# Mutations at the interface of a minibinder with a bacterial deacylase

The starting design was a helical minibinder of 86 residues that sat with its first two helices against bacterial Cys-tRNA(Pro)/Cys-tRNA(Cys) deacylase. All structures and effects on binding described here came from computation, not from experiment.

Target sequence: MPPKKTNAARLLDELGIGYELHEAPYDEADLSATAMARSLGVPVEEVFKTLVVRGDKTGVLEVCVPGAAELNLKELAAVSGNKHVEMVPLKEVQPLTGYIRGGCSPLAGKKHYPVFVDESAILHERIYVSAGHRGVQLRLAPDDLLRAVEGTYAAIARY

Starting binder sequence: MKTAKEELQEIMLELYPLMRRNGISPSLLLKGYREMVALKVEDPAEEMKELKAMFEGASEEEKEKAAKKLERLAKAYEKFKEEKKQ

Structure prediction before any mutation:
Amino acid sequence: MPPKKTNAARLLDELGIGYELHEAPYDEADLSATAMARSLGVPVEEVFKTLVVRGDKTGVLEVCVPGAAELNLKELAAVSGNKHVEMVPLKEVQPLTGYIRGGCSPLAGKKHYPVFVDESAILHERIYVSAGHRGVQLRLAPDDLLRAVEGTYAAIARY
Amino acid sequence: MKTAKEELQEIMLELYPLMRRNGISPSLLLKGYREMVALKVEDPAEEMKELKAMFEGASEEEKEKAAKKLERLAKAYEKFKEEKKQ
Repeated sequence: MPPKKTNAARLLDELGIGYELHEAPYDEADLSATAMARSLGVPVEEVFKTLVVRGDKTGVLEVCVPGAAELNLKELAAVSGNKHVEMVPLKEVQPLTGYIRGGCSPLAGKKHYPVFVDESAILHERIYVSAGHRGVQLRLAPDDLLRAVEGTYAAIARY
Repeated sequence: MKTAKEELQEIMLELYPLMRRNGISPSLLLKGYREMVALKVEDPAEEMKELKAMFEGASEEEKEKAAKKLERLAKAYEKFKEEKKQ
């Protein structure tokens, strides 16, 4: 039985963007993108986690990086026009985005923020991003994700 | 088994982290990948030469790794072009 559509999936429908919606088991003790990749049975390089960041000049940004990678804060600051960026405290994520930990989507949040996607996404025909609910993933072309969020590719992941 | 396009992708996934750990911007590599998939690269040997030159400041070991992967990339691209003709 297919998972119920989320607000992120409905946004893609409105934009005429193709996607797949996948549901997989999750463990609240391990909400990492690596765990999600294992549960989906897909390479971790194809699963992108969405992180919420605050820049000193821009305010809040959203970034998508491969699940096994870390965000490079200096590189993000440089490409986003900030002198300093910092991770938003976890307790602030839901008030800022409307999404809970392990379910943060770059799509259809409470407010639109600038989105940066790690350039490695270009190497995949399709990537996975959260659909906005724990255990529910959207699979779509990275260029289509960029179009949907009006985002920017950048080299922002550290391996 | 693997298509030529899948081979291109696999080699790119090896080159990307190699560039990043040597402080080399991967943007030219990624642009080259898009051009290869679109069959817009006329002279892959020239493209590989340009990418190889980006490793001039790397250790001899890292240069050797890059050279081998770039040679594989050029061969995979020629195979990809041939598959698309037929």

Binder residues M12, L13 and Y16 of helix 1 and L30 and Y33 of helix 2 gathered around target L123, whose backbone was hydrogen-bonded to binder Q9. Salt bridges flanked this largely hydrophobic center, joining binder K5, R20 and R34 to target E125, E75 and D143, respectively. Each new design was made from, and compared with, the best one so far, called the baseline.

## 1. R34E

R34E, in helix 2, was predicted to weaken binding and was not kept. The arginine had rested against target I122 and paired with target D143, whereas the mutant could not be placed with confidence. A glutamate facing that aspartate would probably replace attraction with repulsion.

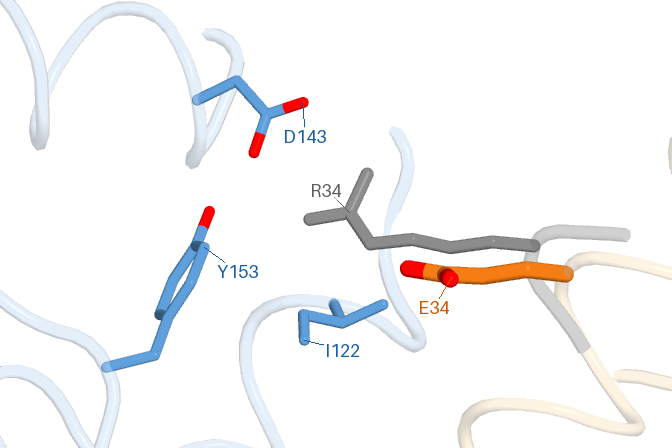
R34E beside target I122, D143 and Y153, with the old side chain in gray, the new one in orange and target residues in blue. The close-ups each come from a single predicted structure, whose polar contacts are dashed; the text counts only contacts that most of the models share.

## 2. Q9E

With Q9E in helix 1, the modelled interaction got weaker, and the baseline stood. The glutamine had formed a hydrogen bond to the backbone of target L123; no reliable pose emerged for the mutant. Glutamate lacks the amide's ability to donate hydrogen bonds, and its charge may also have been unwelcome near target E125.

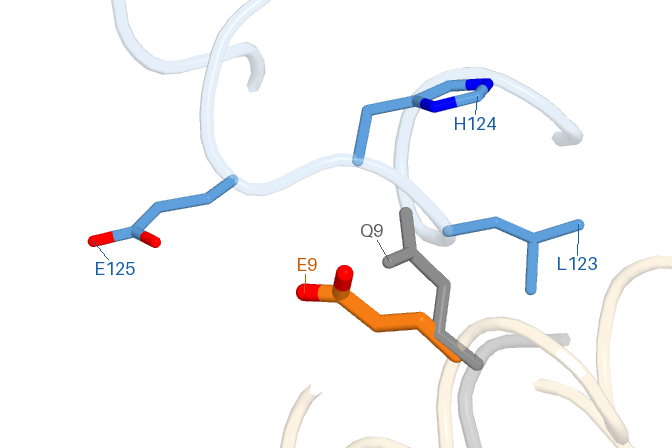
Q9E with target L123, H124 and E125.

## 3. R20F/R34V

The double mutation R20F/R34V was heavily disfavored by the calculation and was discarded. Binder R20 had paired with target E75, touched A155 and hydrogen-bonded to the backbone of A157, while binder R34 had engaged target I122 and D143. The mutant's placement was uncertain. Hydrophobic side chains cannot reproduce those polar contacts, a likely reason for the loss, although the share of each mutation was not resolved.

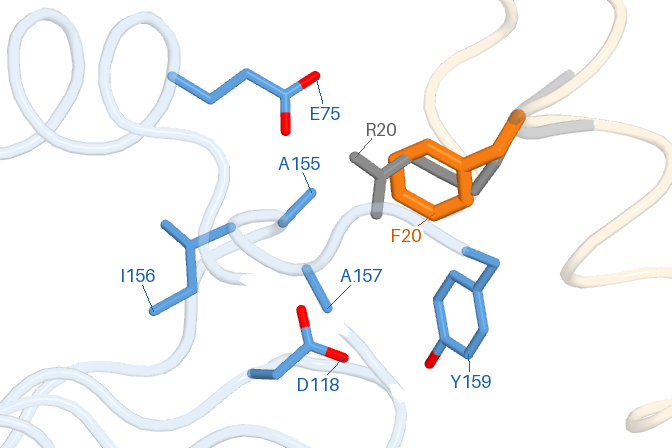
R20F laid onto the earlier design's pose, near target E75, A155, A157 and Y159.

## 4. K5N/Y16K

K5N/Y16K, both in helix 1, underperformed in silico by a wide margin and was not retained. Binder K5 had formed a salt bridge with target E125, and binder Y16 had lain against target S120, L123 and Y159. No dependable complex was obtained. Losing the charge at position 5, trading a broad ring for a flexible charged chain at position 16, or both could have been responsible.

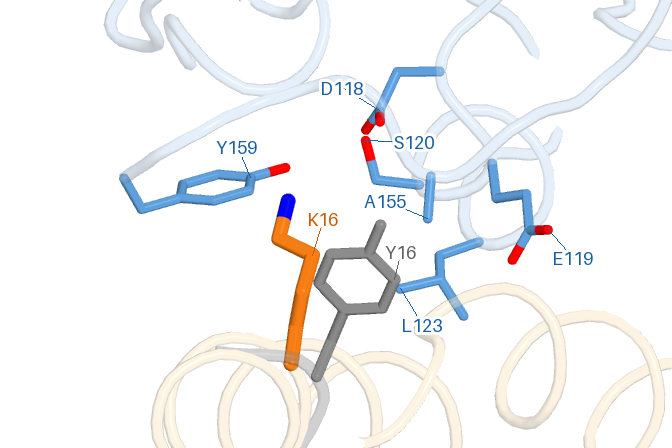
Y16K superimposed on the earlier design's pose, with target residues including S120, L123 and Y159.

## 5. K85A

K85A left predicted binding about the same, so the baseline was unchanged. Neither lysine nor alanine at this helix 4 position made steady contact with the target, consistent with a site outside the interface. Elsewhere, binder P26 lost its contact with target A155 at no evident cost.

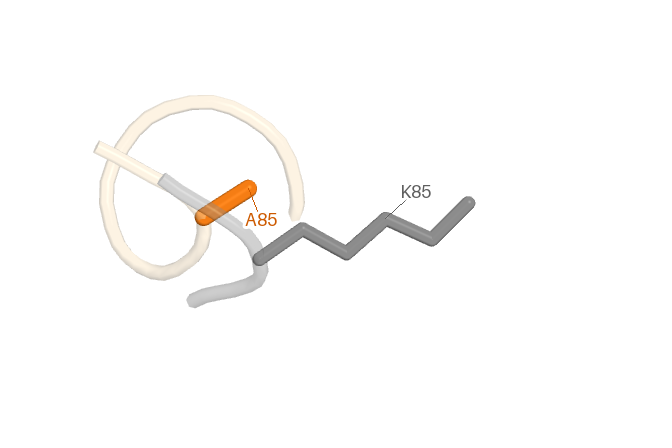
K85A, with no target residue close enough to be drawn.

## 6. Q9K

Q9K performed on a par with the baseline in silico and was not adopted. In place of glutamine's bond to the target L123 backbone, lysine formed a salt bridge with target E46 and both touched and hydrogen-bonded to target H124. Binder L13 meanwhile lost contact with that histidine, so gains and losses may have cancelled. Unlike glutamate, lysine remained a hydrogen-bond donor, which could explain why it was tolerated.

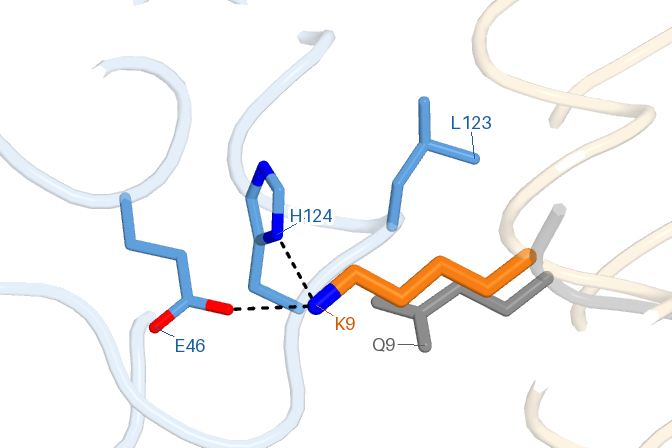
Q9K with target E46, L123 and H124.

## 7. P17I/L28F

P17I/L28F was predicted to strengthen binding and became the baseline. In helix 1, the proline had made no steady target contact, but isoleucine reached target Y159. Position 28, in helix 2, stayed out of contact. Binder L13, Y16 and Y33 gained packing against target E45, E119 and I122, respectively, while binder Q9, L13 and P26 lost their respective contacts with target L123, H124 and A155.

Isoleucine offered a nonpolar surface to the tyrosine ring, and removing a proline may have made the helix more regular. Neither mutation was tested alone, however, so the gain belonged to the pair.

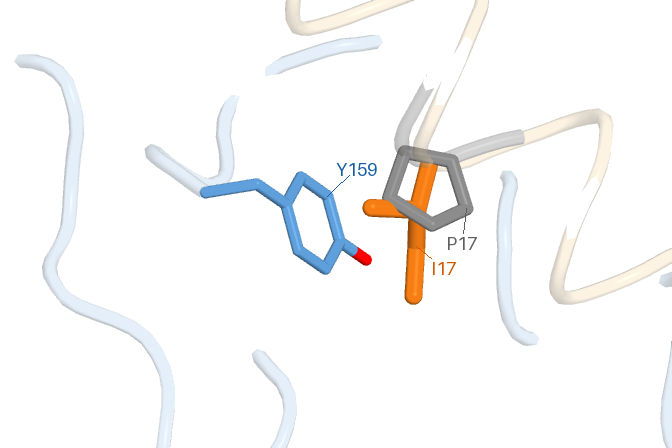
P17I beside target Y159.

## 8. L8I/G32L

The next design, L8I/G32L, was favored by the calculation, and both mutations were carried forward. Neither position 8 in helix 1 nor position 32 in helix 2 held a steady target contact before or after. Binder Y16 gained a hydrogen bond to target E119, and binder R20 lost its packing against target A155. These small shifts did not clearly explain the result. Leucine suits a helix better than glycine, so an indirect effect on the fold was possible.

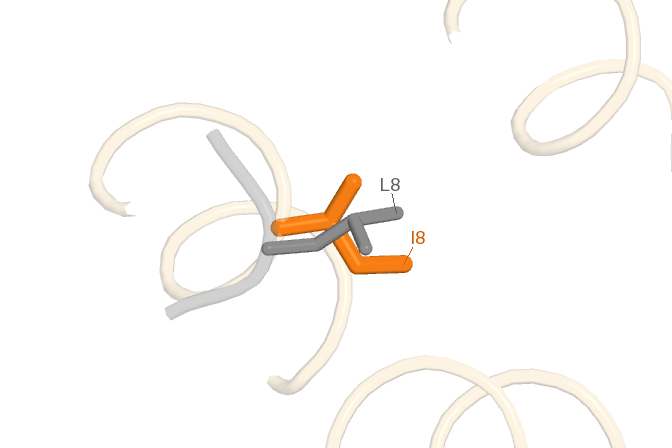
L8I, with no target residue near enough to be shown.

## 9. P26K

P26K, in helix 2, made the modelled interaction much weaker, and proline was retained. Both the old and the new side chain only grazed target E119, and the lysine formed no salt bridge with it. The contacts did not account for the loss; proline's rigid backbone may have helped to position this part of the helix.

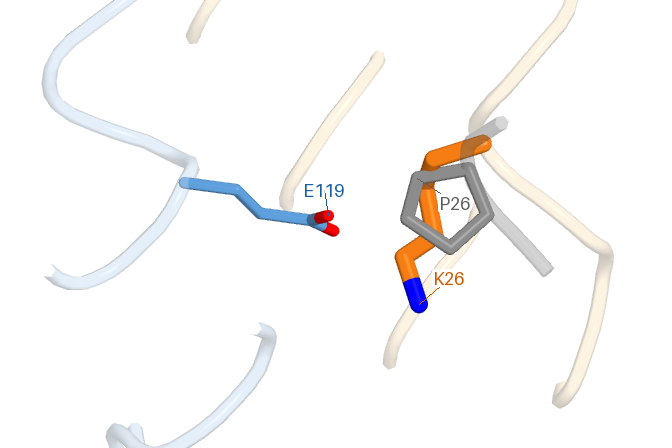
P26K near target E119.

## 10. L30F

L30F outperformed the baseline in silico and replaced it. The leucine in helix 2 had contacted target E119, I122 and L123, and phenylalanine kept these while extending to S120. Binder Q9 gained packing against target L123 and E125 and a hydrogen bond to the latter, whereas binder Y16 gave up its contacts with target E119 and L123. The larger ring probably covered this helical stretch of the target more completely.

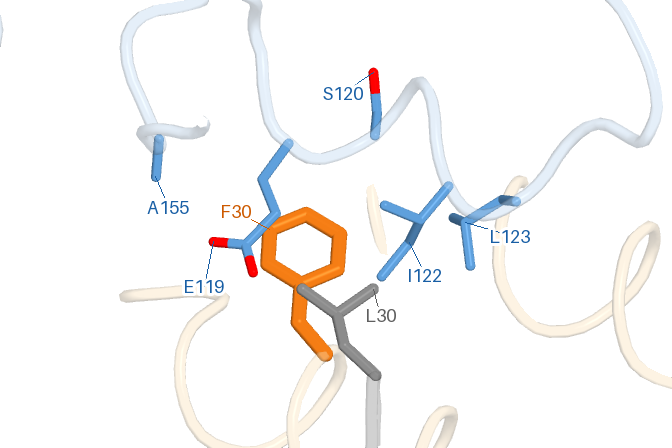
L30F against target E119, S120, I122 and L123.

## 11. L13N/R34M

L13N/R34M was predicted to weaken binding greatly and was dropped. Asparagine kept leucine's contacts with target E45 and L123 but exchanged packing against H124 for a hydrogen bond. Binder R34, by now paired with target E119 and resting on I122, gave way to a methionine that merely brushed I122. Binder Q9 and Y33 lost packing against target E125 and I122, respectively, although binder R21 reached target Y159. The lost salt bridge, reduced nonpolar surface at position 13, or both may have caused the decline.

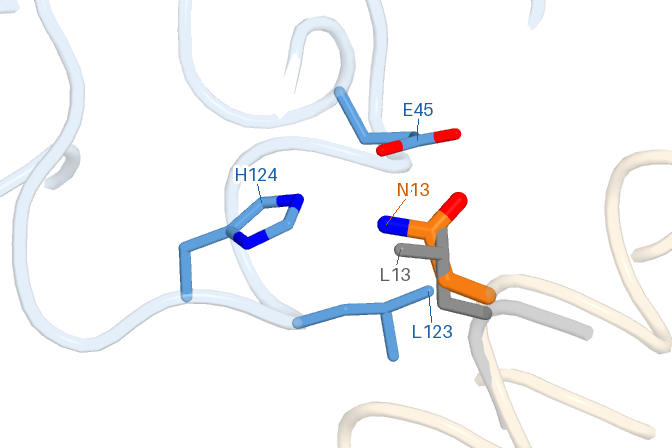
L13N with target E45, L123 and H124.

## 12. K5A/F30Y

K5A/F30Y was strongly disfavored by the calculation, leaving the baseline in place. The mutant had no trustworthy pose. Alanine could not maintain the salt bridge from binder K5 to target E125, and tyrosine added a hydroxyl to the ring that had fitted against target E119, S120, I122 and L123. Burying that polar group may have been costly, but its effect was not separated from that of the lost charge.

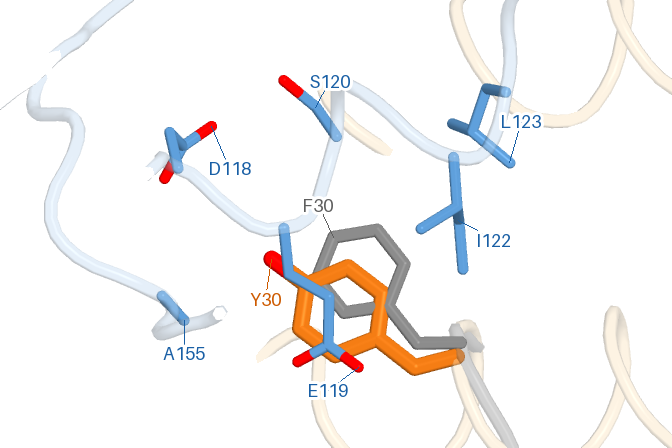
F30Y laid onto the earlier design's pose, by target E119, S120, I122 and L123.

## 13. Y33I/R34Y

With Y33I/R34Y in helix 2, the modelled interaction became far weaker, and neither mutation was kept. Binder Y33 had covered target I122 and L123, whereas isoleucine scarcely reached L123. Tyrosine at position 34 made no steady contact, forfeiting arginine's hold on target E119 and I122. Binder Y16 regained contacts with target E119 and L123, but binder Q9 lost those with target L123 and E125. Uncovering I122 and removing the charge pair plausibly both contributed.

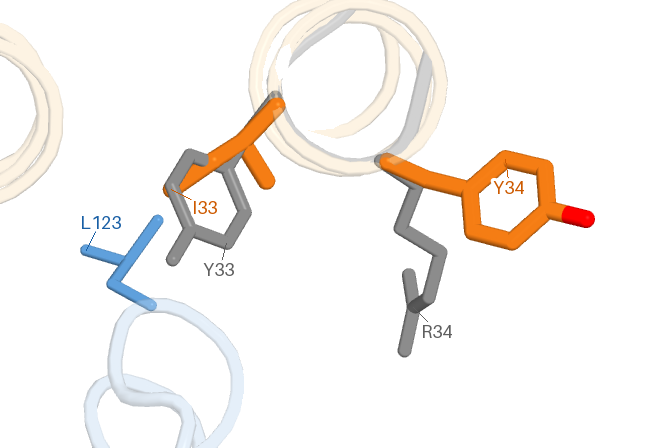
Y33I and R34Y near target L123, with the old binder laid onto the new pose.

## 14. Q9I

Q9I underperformed severely in silico, so glutamine stayed. Isoleucine still lay against target L123 but lost both the packing and the hydrogen bond with target E125. Together with the glutamate and lysine results on the starting design, this suggested that the position needed a side chain able to reach out and donate a hydrogen bond.

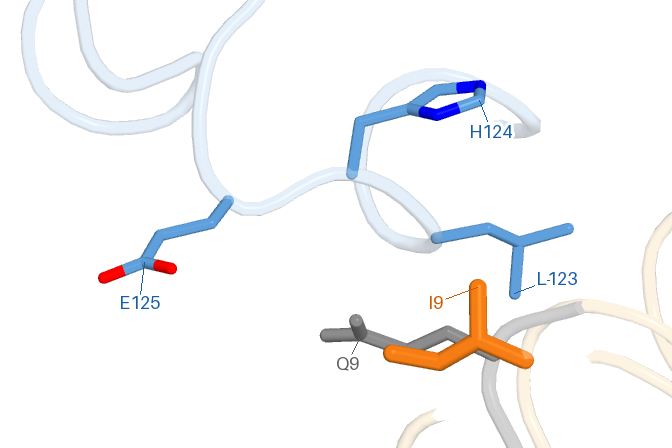
Q9I with target L123, H124 and E125.

## 15. Y16H

Y16H made little difference to predicted binding, and the baseline was retained. Histidine preserved the packing against target S120 and Y159 but not tyrosine's hydrogen bond to target D118. Binder R20 gained a hydrogen bond to the target A155 backbone and binder R34 gained packing against target E119, while binder Q9 lost packing against target E125. A smaller aromatic ring appeared sufficient here, perhaps helped by these adjustments.

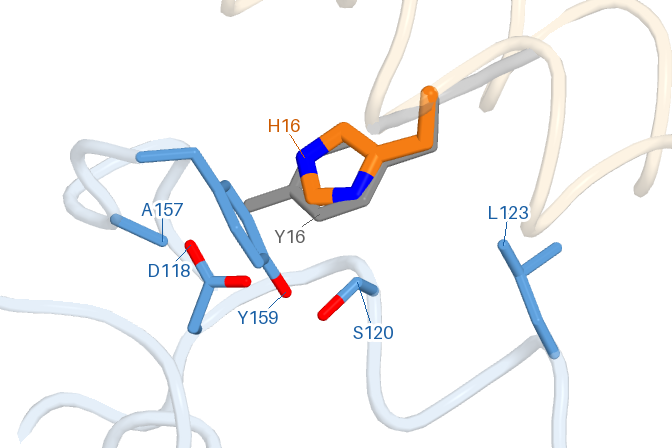
Y16H among target residues including D118, S120 and Y159.

## The final design and what the target prefers

The best design overall was design 10, which carried L8I/P17I/L28F/L30F/G32L. It was predicted to bind far more strongly than the starting design, and its interface was modelled with confidence.

Final binder sequence: MKTAKEEIQEIMLELYILMRRNGISPSFLFKLYREMVALKVEDPAEEMKELKAMFEGASEEEKEKAAKKLERLAKAYEKFKEEKKQ

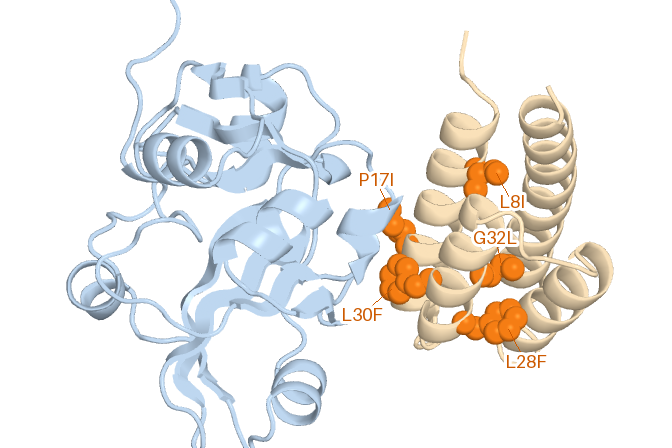
The whole final complex, with the target in pale blue, the binder in pale orange and side chains that differ from the start as orange spheres.

The predictions favored nonpolar coverage of target I122 and L123, supplied by binder M12, L13, F30 and Y33, with phenylalanine preferred to leucine at position 30. Beside target Y159, they accepted either tyrosine or histidine at binder position 16. Binder I17 also packed there, although its benefit was seen only together with L28F. The gain from L8I/G32L indicated that positions without target contacts could matter too.

Around this center, the calculations favored positive charges facing the target's acidic residues: binder K5, R20 and R34 opposite target E125, E75 and E119. Every design that removed one of them fared worse, though only R34 was mutated alone. Binder position 9 was best served by a hydrogen-bond donor, glutamine or lysine, and position 26 by proline rather than lysine.

The predictions argued against glutamate at binder position 9 or 34 and isoleucine at position 9. Less certainly, because each came with the loss of a salt-bridging residue, they also argued against making the central side chains smaller or more polar through L13N, Y16K, F30Y or Y33I.